# Reading an antibody interface on galectin-7

## The covered surface

The binder covers a face of galectin-7 built mostly from β-strands. A nonpolar patch there includes the target's C-terminal phenylalanine and is bordered by acidic and basic side chains. The binder is an antibody Fv, made of heavy and light variable domains.

Target sequence: MSATHHKTPLPQGVRLGTVMRIRGVVPDQAGRFHVNLLCGEEQEADAALHFNPRLDTSEVVFNTKQQGKWGREERGTGIPFQRGQPFEVLIITTEEGFKTVIGDDEYLHFHHRMPSSNVRSVEVGGDVQLHSVKIF

Starting design: VH: EVQLVQSGAEVKKPGESLKISCKGSGYSFKLSAIGWVRQMPGKGLEWMGLINPSDSYTEYSPSFQGQVTISADKSITTAYLQWSSLKASDTAMYYCARSRIFLPGPYKSWGQGTLVTVSS VL: DIVMTQTPLSSPVTLGQPASISCRSSQSLEKYNGFLLLSWLQQRPGQPPRLLIYEADERKSGVPDRFSGSGAGTDFTLKISRVEAEDVGVYYCMQSLQLPFTFGGGTKVEIK

The two are predicted to dock like this:
Amino acid sequence: MSATHHKTPLPQGVRLGTVMRIRGVVPDQAGRFHVNLLCGEEQEADAALHFNPRLDTSEVVFNTKQQGKWGREERGTGIPFQRGQPFEVLIITTEEGFKTVIGDDEYLHFHHRMPSSNVRSVEVGGDVQLHSVKIF
Amino acid sequence: EVQLVQSGAEVKKPGESLKISCKGSGYSFKLSAIGWVRQMPGKGLEWMGLINPSDSYTEYSPSFQGQVTISADKSITTAYLQWSSLKASDTAMYYCARSRIFLPGPYKSWGQGTLVTVSS
Amino acid sequence: DIVMTQTPLSSPVTLGQPASISCRSSQSLEKYNGFLLLSWLQQRPGQPPRLLIYEADERKSGVPDRFSGSGAGTDFTLKISRVEAEDVGVYYCMQSLQLPFTFGGGTKVEIK
Repeated sequence: MSATHHKTPLPQGVRLGTVMRIRGVVPDQAGRFHVNLLCGEEQEADAALHFNPRLDTSEVVFNTKQQGKWGREERGTGIPFQRGQPFEVLIITTEEGFKTVIGDDEYLHFHHRMPSSNVRSVEVGGDVQLHSVKIF
Repeated sequence: EVQLVQSGAEVKKPGESLKISCKGSGYSFKLSAIGWVRQMPGKGLEWMGLINPSDSYTEYSPSFQGQVTISADKSITTAYLQWSSLKASDTAMYYCARSRIFLPGPYKSWGQGTLVTVSS
Repeated sequence: DIVMTQTPLSSPVTLGQPASISCRSSQSLEKYNGFLLLSWLQQRPGQPPRLLIYEADERKSGVPDRFSGSGAGTDFTLKISRVEAEDVGVYYCMQSLQLPFTFGGGTKVEIK
């Protein structure tokens, strides 16, 4: 199975209340996938959010990447993804951070570590069958 | 899946008060906005307002501002539509409907409706 | 307020034939990335409304593929490719771009 790599430009960044909706299916043999909120076009662009469901370890990891360095990992409780099943993730920009909603449940509110206005794209990659990325 | 169950039909006289309910079932009532929609006999749909039950934030259509009160009790996942003094012109079918609070519409789930009849 | 205008008011259709319903908004329903905040509802006789189409062309899960939506800016169309007896009812468009949310006046679809 080929790894997915998809990038949606956000030339004006995100604003308070911006919602990023990611819909897809977790493949039957999925290890892990990610959603990055990137602050530039370059290979090593800063990530204001790295959202990383790990089916192989049954955890979801949240982080930032700044100047080539990963920050402190944060983890949600439980793994609200299942191999072979569809999912919907909302990433909601709040004044305090990025709130993730998976299905109909708030999963984790990741506090901002850099200005959200620096975000320039949404990147989805890894073991995922991506159906759509929409920005509201 | 969100299901919305409304209270039963009401027959009232002008001047009486009334509070009808819309009980949701499903996980996250707090991530829902509940809207109320009026349908007068033989007429179309009119949006009345909404409530976000998590913080009790409400918005009303200008046509209904001051005419009704929208409220919620999140502990029992129930939204309410309330009149302090009914008029004959309030005779209508009233629907509740659910949307997600972070997305612009749509109303993906609808209650079965509550018929309110106000007559002398 | 955004005014939603539907045509026709009534659409009598021979069973198995197509039907087409138009909705026009008084201003564009387009959000940032070209997403259109227009929904189509069906109300069968004696029943509550139900959602058919959202974001102008997204079919809700469980809605038959004979229903399709299209449109841009201010002009939107709901099509039923082959009308069935169960499709009898009133169809409403609804905008959710801004409060107050508003509906079209409705289009009655009936079998002739």

Binder residues carry the prefix H: or L: for their chain, and target residues have none. Numbering runs sequentially along each chain and follows no antibody scheme. All structures and binding outcomes here are computed, and none is measured.

At the start, the CDR-H3 loop lies over V19, L90, I92 and F136 and reaches the acidic E88 and D104. The light chain meets the basic R15, R21, R23 and K134. Each design makes one substitution in the parent, meaning the best design so far, and is compared with it.

## The heavy-chain loops

Problem: Is H:P104D predicted to help or hurt binding?

Solution: Neither, so the parent stays. The CDR-H3 proline rests against F136, while aspartate finds no lasting partner. Elsewhere, L:K31 gains contact with F136 and H:L31 leaves V101. The proline's contact appears dispensable, perhaps because other residues also cover F136.

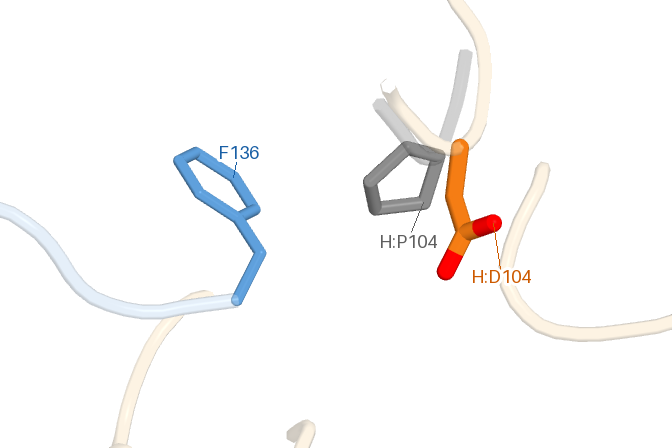
H:P104D is shown beside F136, with the old side chain gray, the new one orange and the target blue. Only one of the repeated predictions is pictured each time, with dashes for its possible hydrogen bonds; the text counts only contacts that most of the models share.

Problem: What does H:L31M do to predicted affinity?

Solution: It leaves it about the same, and leucine is retained. This CDR-H1 leucine touches V101 and D105, whereas methionine touches only V101. A flexible nonpolar side chain of similar size seems an adequate replacement.

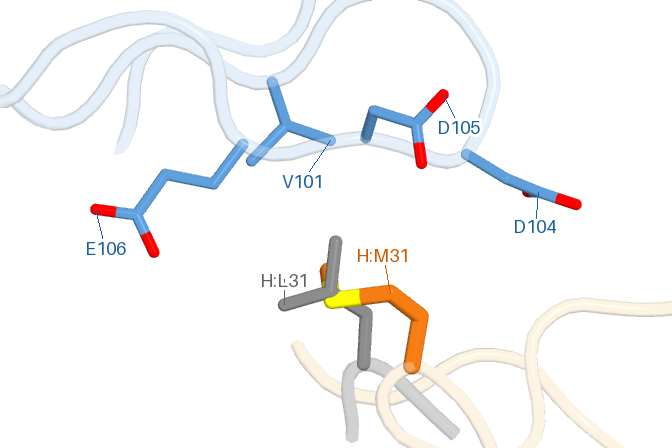
H:L31M is shown with V101, D104, D105 and E106.

Problem: Does H:F102Y hurt or help modelled binding?

Solution: It helps greatly, and this design becomes the parent. In CDR-H3, tyrosine preserves phenylalanine's packing against I92 and adds hydrogen bonds to K99 and E106. Beyond this position, the H:S28 backbone bonds to D104, H:L31 trades V101 for D104, and L:K31 reaches F136. A ring tipped with a hydroxyl plausibly suits a nonpolar spot edged by charges, although the surrounding adjustments may share in the gain.

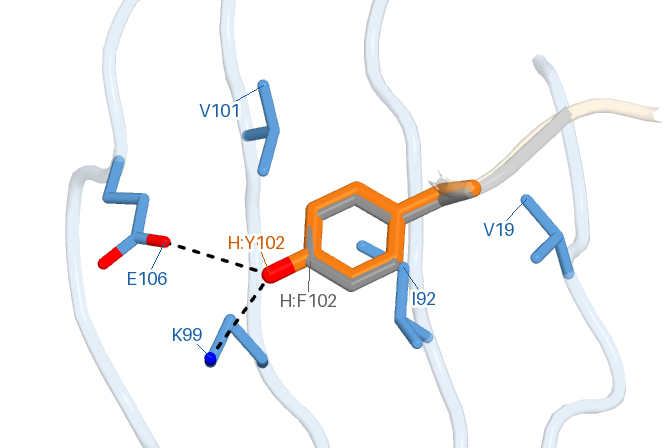
H:F102Y is shown with V19, I92, K99, V101 and E106.

## The CDR-L1 and CDR-H1 flanks

Problem: In which direction, if any, does L:F35M move predicted binding?

Solution: There is no clear change, and the parent stays. The CDR-L1 phenylalanine lies against K134, I135 and F136. Methionine keeps K134 and F136, while L:N33 takes up contact with I135. An aromatic ring therefore seems unnecessary here.

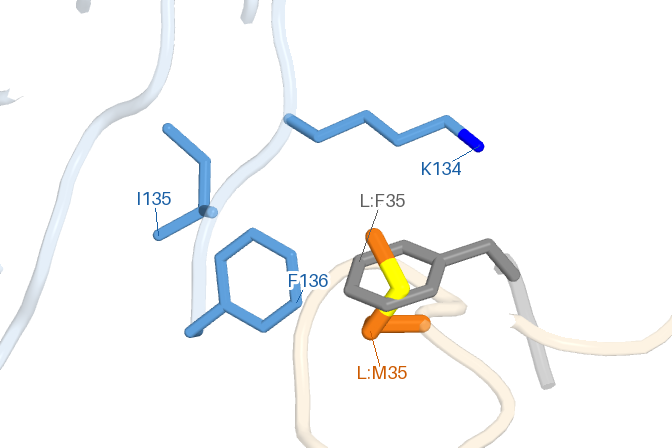
L:F35M is shown with K134, I135 and F136.

Problem: Is the H:L31I design expected to bind worse than the parent?

Solution: Yes, worse, so leucine remains. In this parent it lies along D104, D105 and E106. Isoleucine misses D105, and H:P104 comes away from F136. Methionine also gives up D105 without a penalty, so that loss alone is a poor explanation. Isoleucine's branch next to the backbone may fit this loop less well.

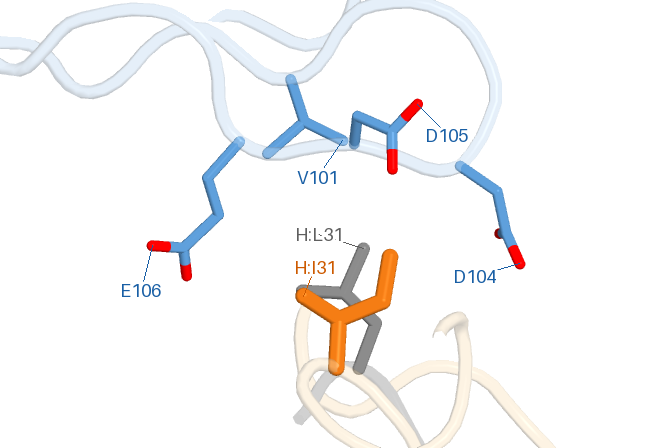
H:L31I is shown with V101, D104, D105 and E106.

## CDR-H3 and CDR-L2 over the strands

Problem: Is H:Y102R predicted to help or hurt binding?

Solution: It hurts badly, and tyrosine stays. Tyrosine rests on I92 and bonds to K99 and E106, but the arginine design cannot be placed reliably, so its contacts are unknown. Losing the ring and bringing a positive charge near K99 are plausible causes.

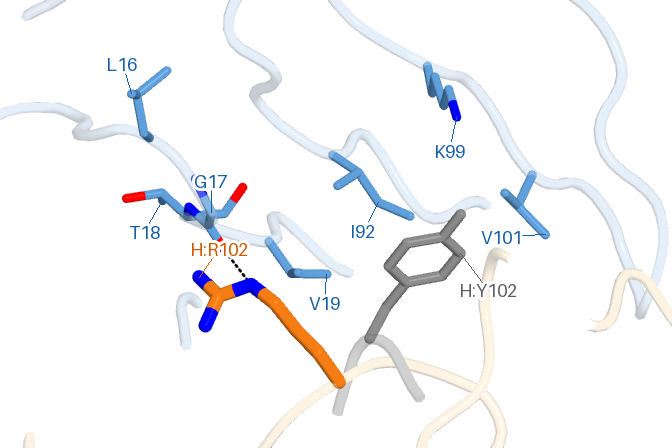
H:Y102R is shown with V19, I92, K99 and V101.

Problem: What does L:E55K do to computed affinity?

Solution: It reduces it sharply, and the parent is unchanged. This CDR-L2 glutamate forms salt bridges with R21 and K134 and touches F136. The lysine design yields no trustworthy arrangement of the complex. The likely reason is that reversing the charge turns attraction into repulsion.

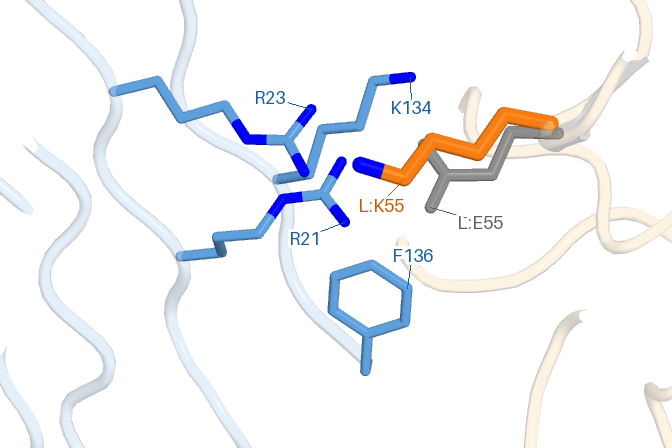
L:E55K is laid onto the parent's pose, with R21, R23, K134 and F136 drawn.

Problem: Does H:L103F hurt or help modelled binding?

Solution: It hurts greatly, so leucine is kept. From CDR-H3, leucine fits against V19, L90 and F136. Phenylalanine keeps L90 and F136 but meets R21 in place of V19. Both H:P104 and L:K31 lose F136, and H:L31 loses D104. The larger, rigid ring probably fits the patch poorly and displaces its neighbors, even though it is also nonpolar.

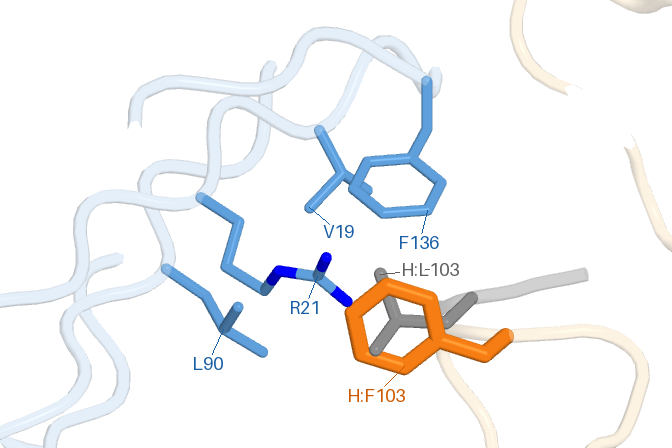
H:L103F is shown with V19, R21, L90 and F136.

## CDR-L1 around R15 and the target's C-terminus

Problem: In which direction, if any, does L:Y32W move predicted binding?

Solution: Downward, and the parent stays. Here tyrosine lies against Q12 and I135, whereas tryptophan lies against Q12 and R15. Across the interface, H:R100 loses its hydrogen bond to the G103 backbone and H:P104 leaves F136. These distant losses suggest that the bulkier ring shifts how the whole binder sits.

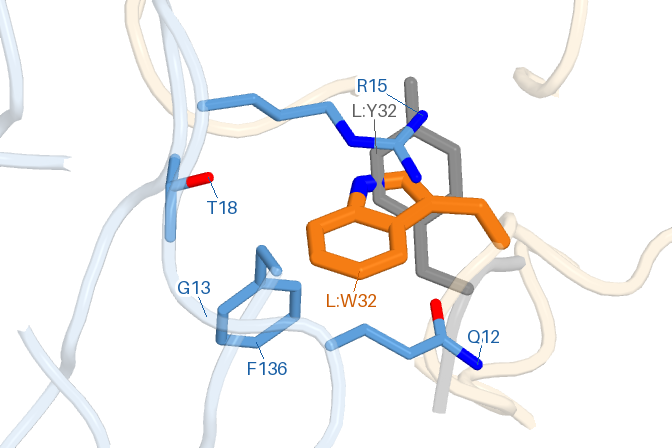
L:Y32W is shown with Q12, R15 and F136, with the parent laid onto the new pose.

Problem: Is the L:Y32I design expected to bind worse than the parent?

Solution: Yes, worse, so tyrosine remains. Its packing against Q12 and I135 gives way to glancing contact with Q12 and R15. In addition, H:Y102 loses its bond to E106, H:L31 leaves D104, and L:L37 leaves F136. Taken with the tryptophan result, this suggests that the site prefers tyrosine's size and shape.

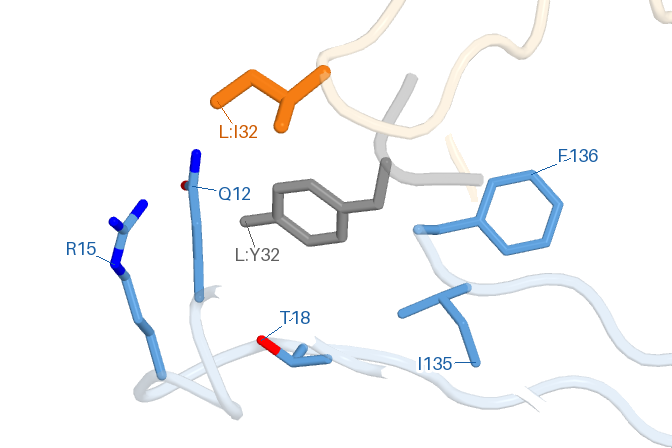
L:Y32I is shown with Q12, R15, I135 and F136.

Problem: Is L:F35I predicted to help or hurt binding?

Solution: It helps, and the substitution joins H:F102Y in the new parent. Isoleucine retains phenylalanine's contacts with K134 and F136 and gives up I135. Methionine touches the same residues without any benefit, so the contacts do not explain the gain. A compact, branched side chain may simply settle more easily here.

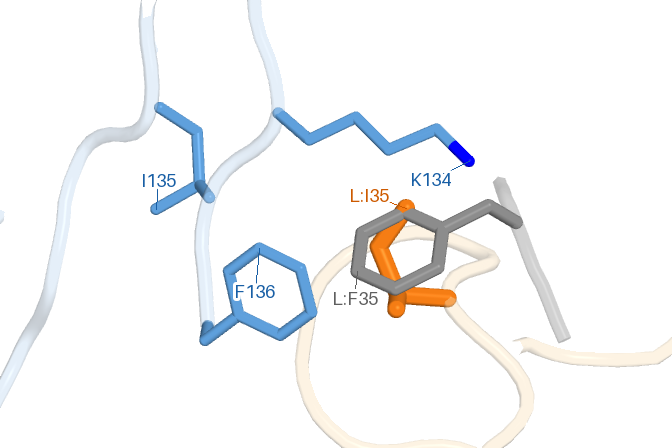
L:F35I is shown with K134, I135 and F136.

Problem: What does L:K31Y do to predicted affinity?

Solution: It raises it, and this design becomes the parent. Lysine touches F136, and tyrosine does so while also hydrogen bonding to R15. Its neighbor L:Y32 moves from L10 and Q12 to R15, and L:N33 bonds to the I135 backbone. Replacing a positive charge near R15 with a neutral hydrogen-bonding ring plausibly helps the loop settle.

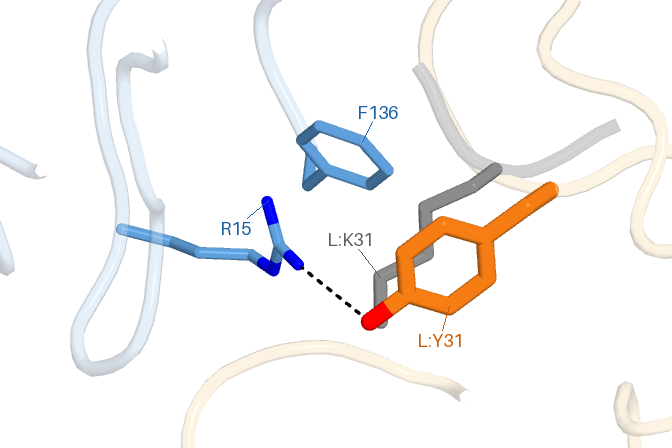
L:K31Y is shown with R15 and F136.

## CDR-L2 and CDR-H3 at the charged borders

Problem: Does L:E55R hurt or help modelled binding?

Solution: It hurts severely, and glutamate stays. The parent pairs this residue with R21 and K134 and rests it on F136, while the arginine design has no dependable placement. Arginine and lysine fare alike, which supports the inference that this basic patch repels a positive side chain.

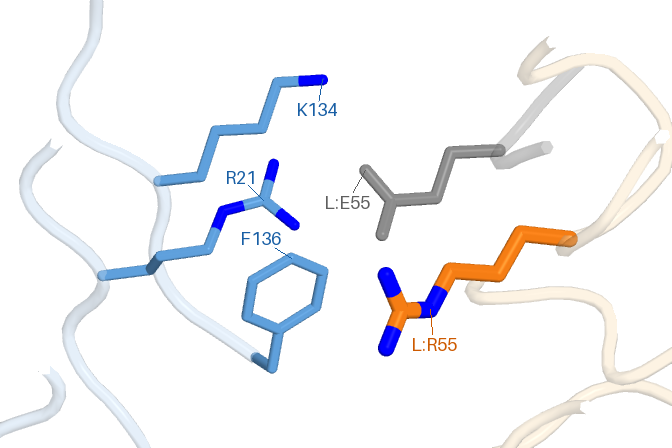
L:E55R is shown with R21, K134 and F136.

Problem: In which direction, if any, does L:E58L move predicted binding?

Solution: It stays about level, and the parent is kept. This CDR-L2 glutamate forms a salt bridge with K134, whereas leucine only grazes R21, R23 and K134. The bridge appears to add little, perhaps because L:E55 already pairs with that lysine.

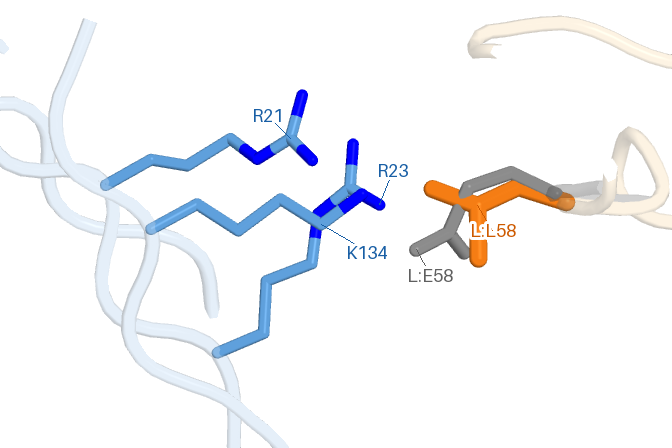
L:E58L is shown with R21, R23 and K134.

Problem: Is the H:Y102F design expected to bind worse than the parent?

Solution: No, about the same, and tyrosine is carried forward. In this parent, tyrosine lies against I92, K99 and V101 and bonds to K99. Phenylalanine keeps only the packing with I92 and K99.

Undoing a large earlier gain thus costs little. Tyrosine's bond to E106 is already absent from this parent, and the light-chain substitutions may make the hydroxyl less important, but the contacts do not settle the matter. A substitution's value can depend on the design around it.

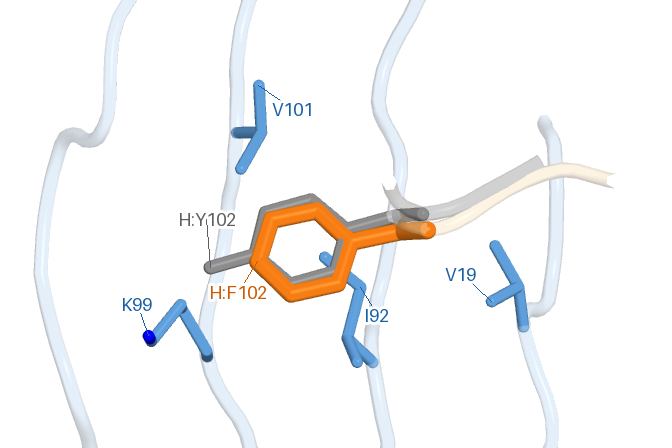
H:Y102F is shown with V19, I92, K99 and V101.

Problem: Is H:R100T predicted to help or hurt binding?

Solution: Neither, so arginine stays. From CDR-H3 it forms salt bridges with E88 and D104 and bonds to the G103 backbone. Threonine makes no persistent contact, and H:L103 also loses L90. The contacts do not explain why this is tolerated. One possibility is that these charged groups gain little by exchanging water for each other.

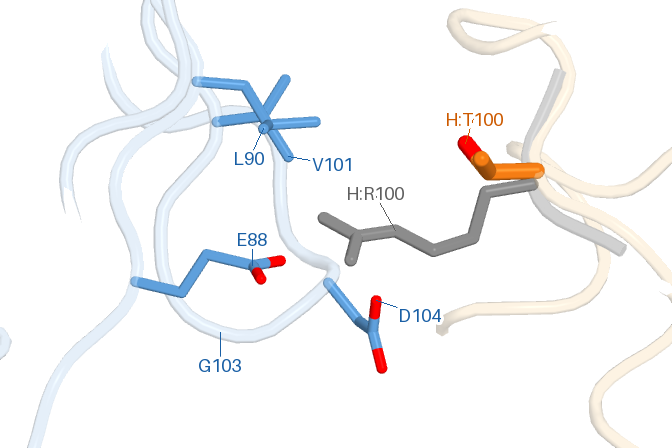
H:R100T is shown with E88, L90, G103 and D104.

Problem: What does L:E58W do to computed affinity?

Solution: It reduces it greatly, and the parent stands. Tryptophan gives up the K134 salt bridge and lies against R23, P86 and H131. L:E55 gains a bridge to R23, the L:N33 backbone bonds to K134, and H:K108 is no longer near the like-charged R23. However, H:L31 loses D105 and H:Y102 loses V101.

Leucine drops the same salt bridge harmlessly, so the likelier cause is tryptophan's bulk shifting the binder. New contacts need not add up to a better fit.

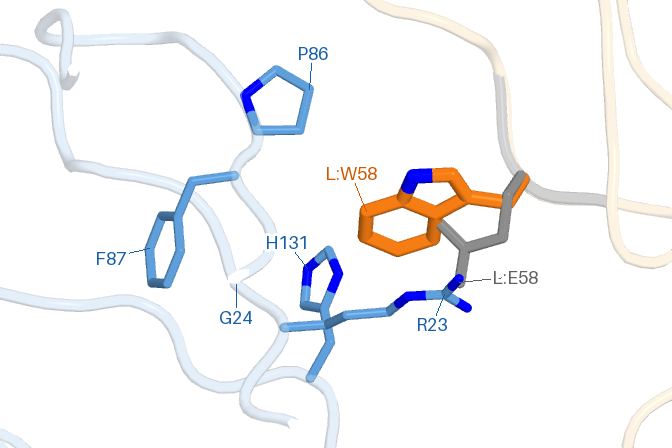
L:E58W is shown with R23, P86 and H131, with the parent laid onto the new pose.

## The whole interface

The best design overall carries H:F102Y, L:F35I and L:K31Y. It is predicted to bind far better than the starting design, and its interface is modelled with confidence.

Final design: VH: EVQLVQSGAEVKKPGESLKISCKGSGYSFKLSAIGWVRQMPGKGLEWMGLINPSDSYTEYSPSFQGQVTISADKSITTAYLQWSSLKASDTAMYYCARSRIYLPGPYKSWGQGTLVTVSS VL: DIVMTQTPLSSPVTLGQPASISCRSSQSLEYYNGILLLSWLQQRPGQPPRLLIYEADERKSGVPDRFSGSGAGTDFTLKISRVEAEDVGVYYCMQSLQLPFTFGGGTKVEIK

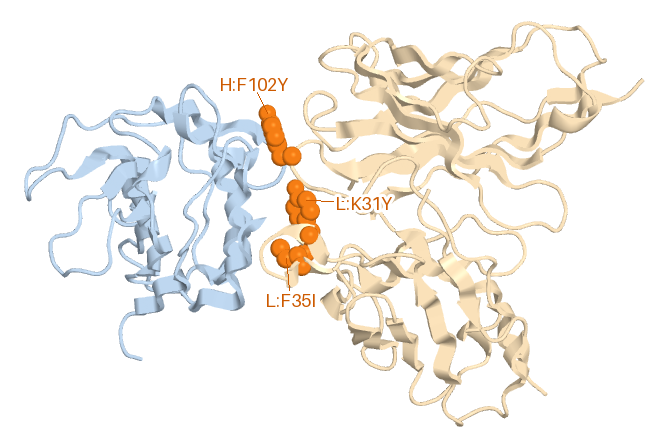
The final complex is shown with the target pale blue, the binder pale orange and the side chains that differ from the start as orange spheres.

## What this surface wants from a binder

On the nonpolar strands, the predictions favor a close match of shape. Leucine at H:103 covers V19, L90 and F136, and an aromatic ring at H:102 covers I92. Tyrosine is the safer ring, being far better than phenylalanine in one parent and about equal in another. At H:31, leucine or methionine serves.

Along the basic border, the predictions favor glutamate at L:55, facing R21 and K134. They also favor tyrosines at L:31 and L:32, which in the final design both bond to R15 and rest on F136, and isoleucine at L:35 against K134 and F136. H:R100, H:P104 and L:E58 each tolerate a replacement that removes or weakens their contacts, so individually they appear to carry less of the interface.

The predictions argue against positive charge at L:55 or H:102, bulkier rings in the form of phenylalanine at H:103 or tryptophan at L:32 or L:58, and isoleucine at H:31 or L:32.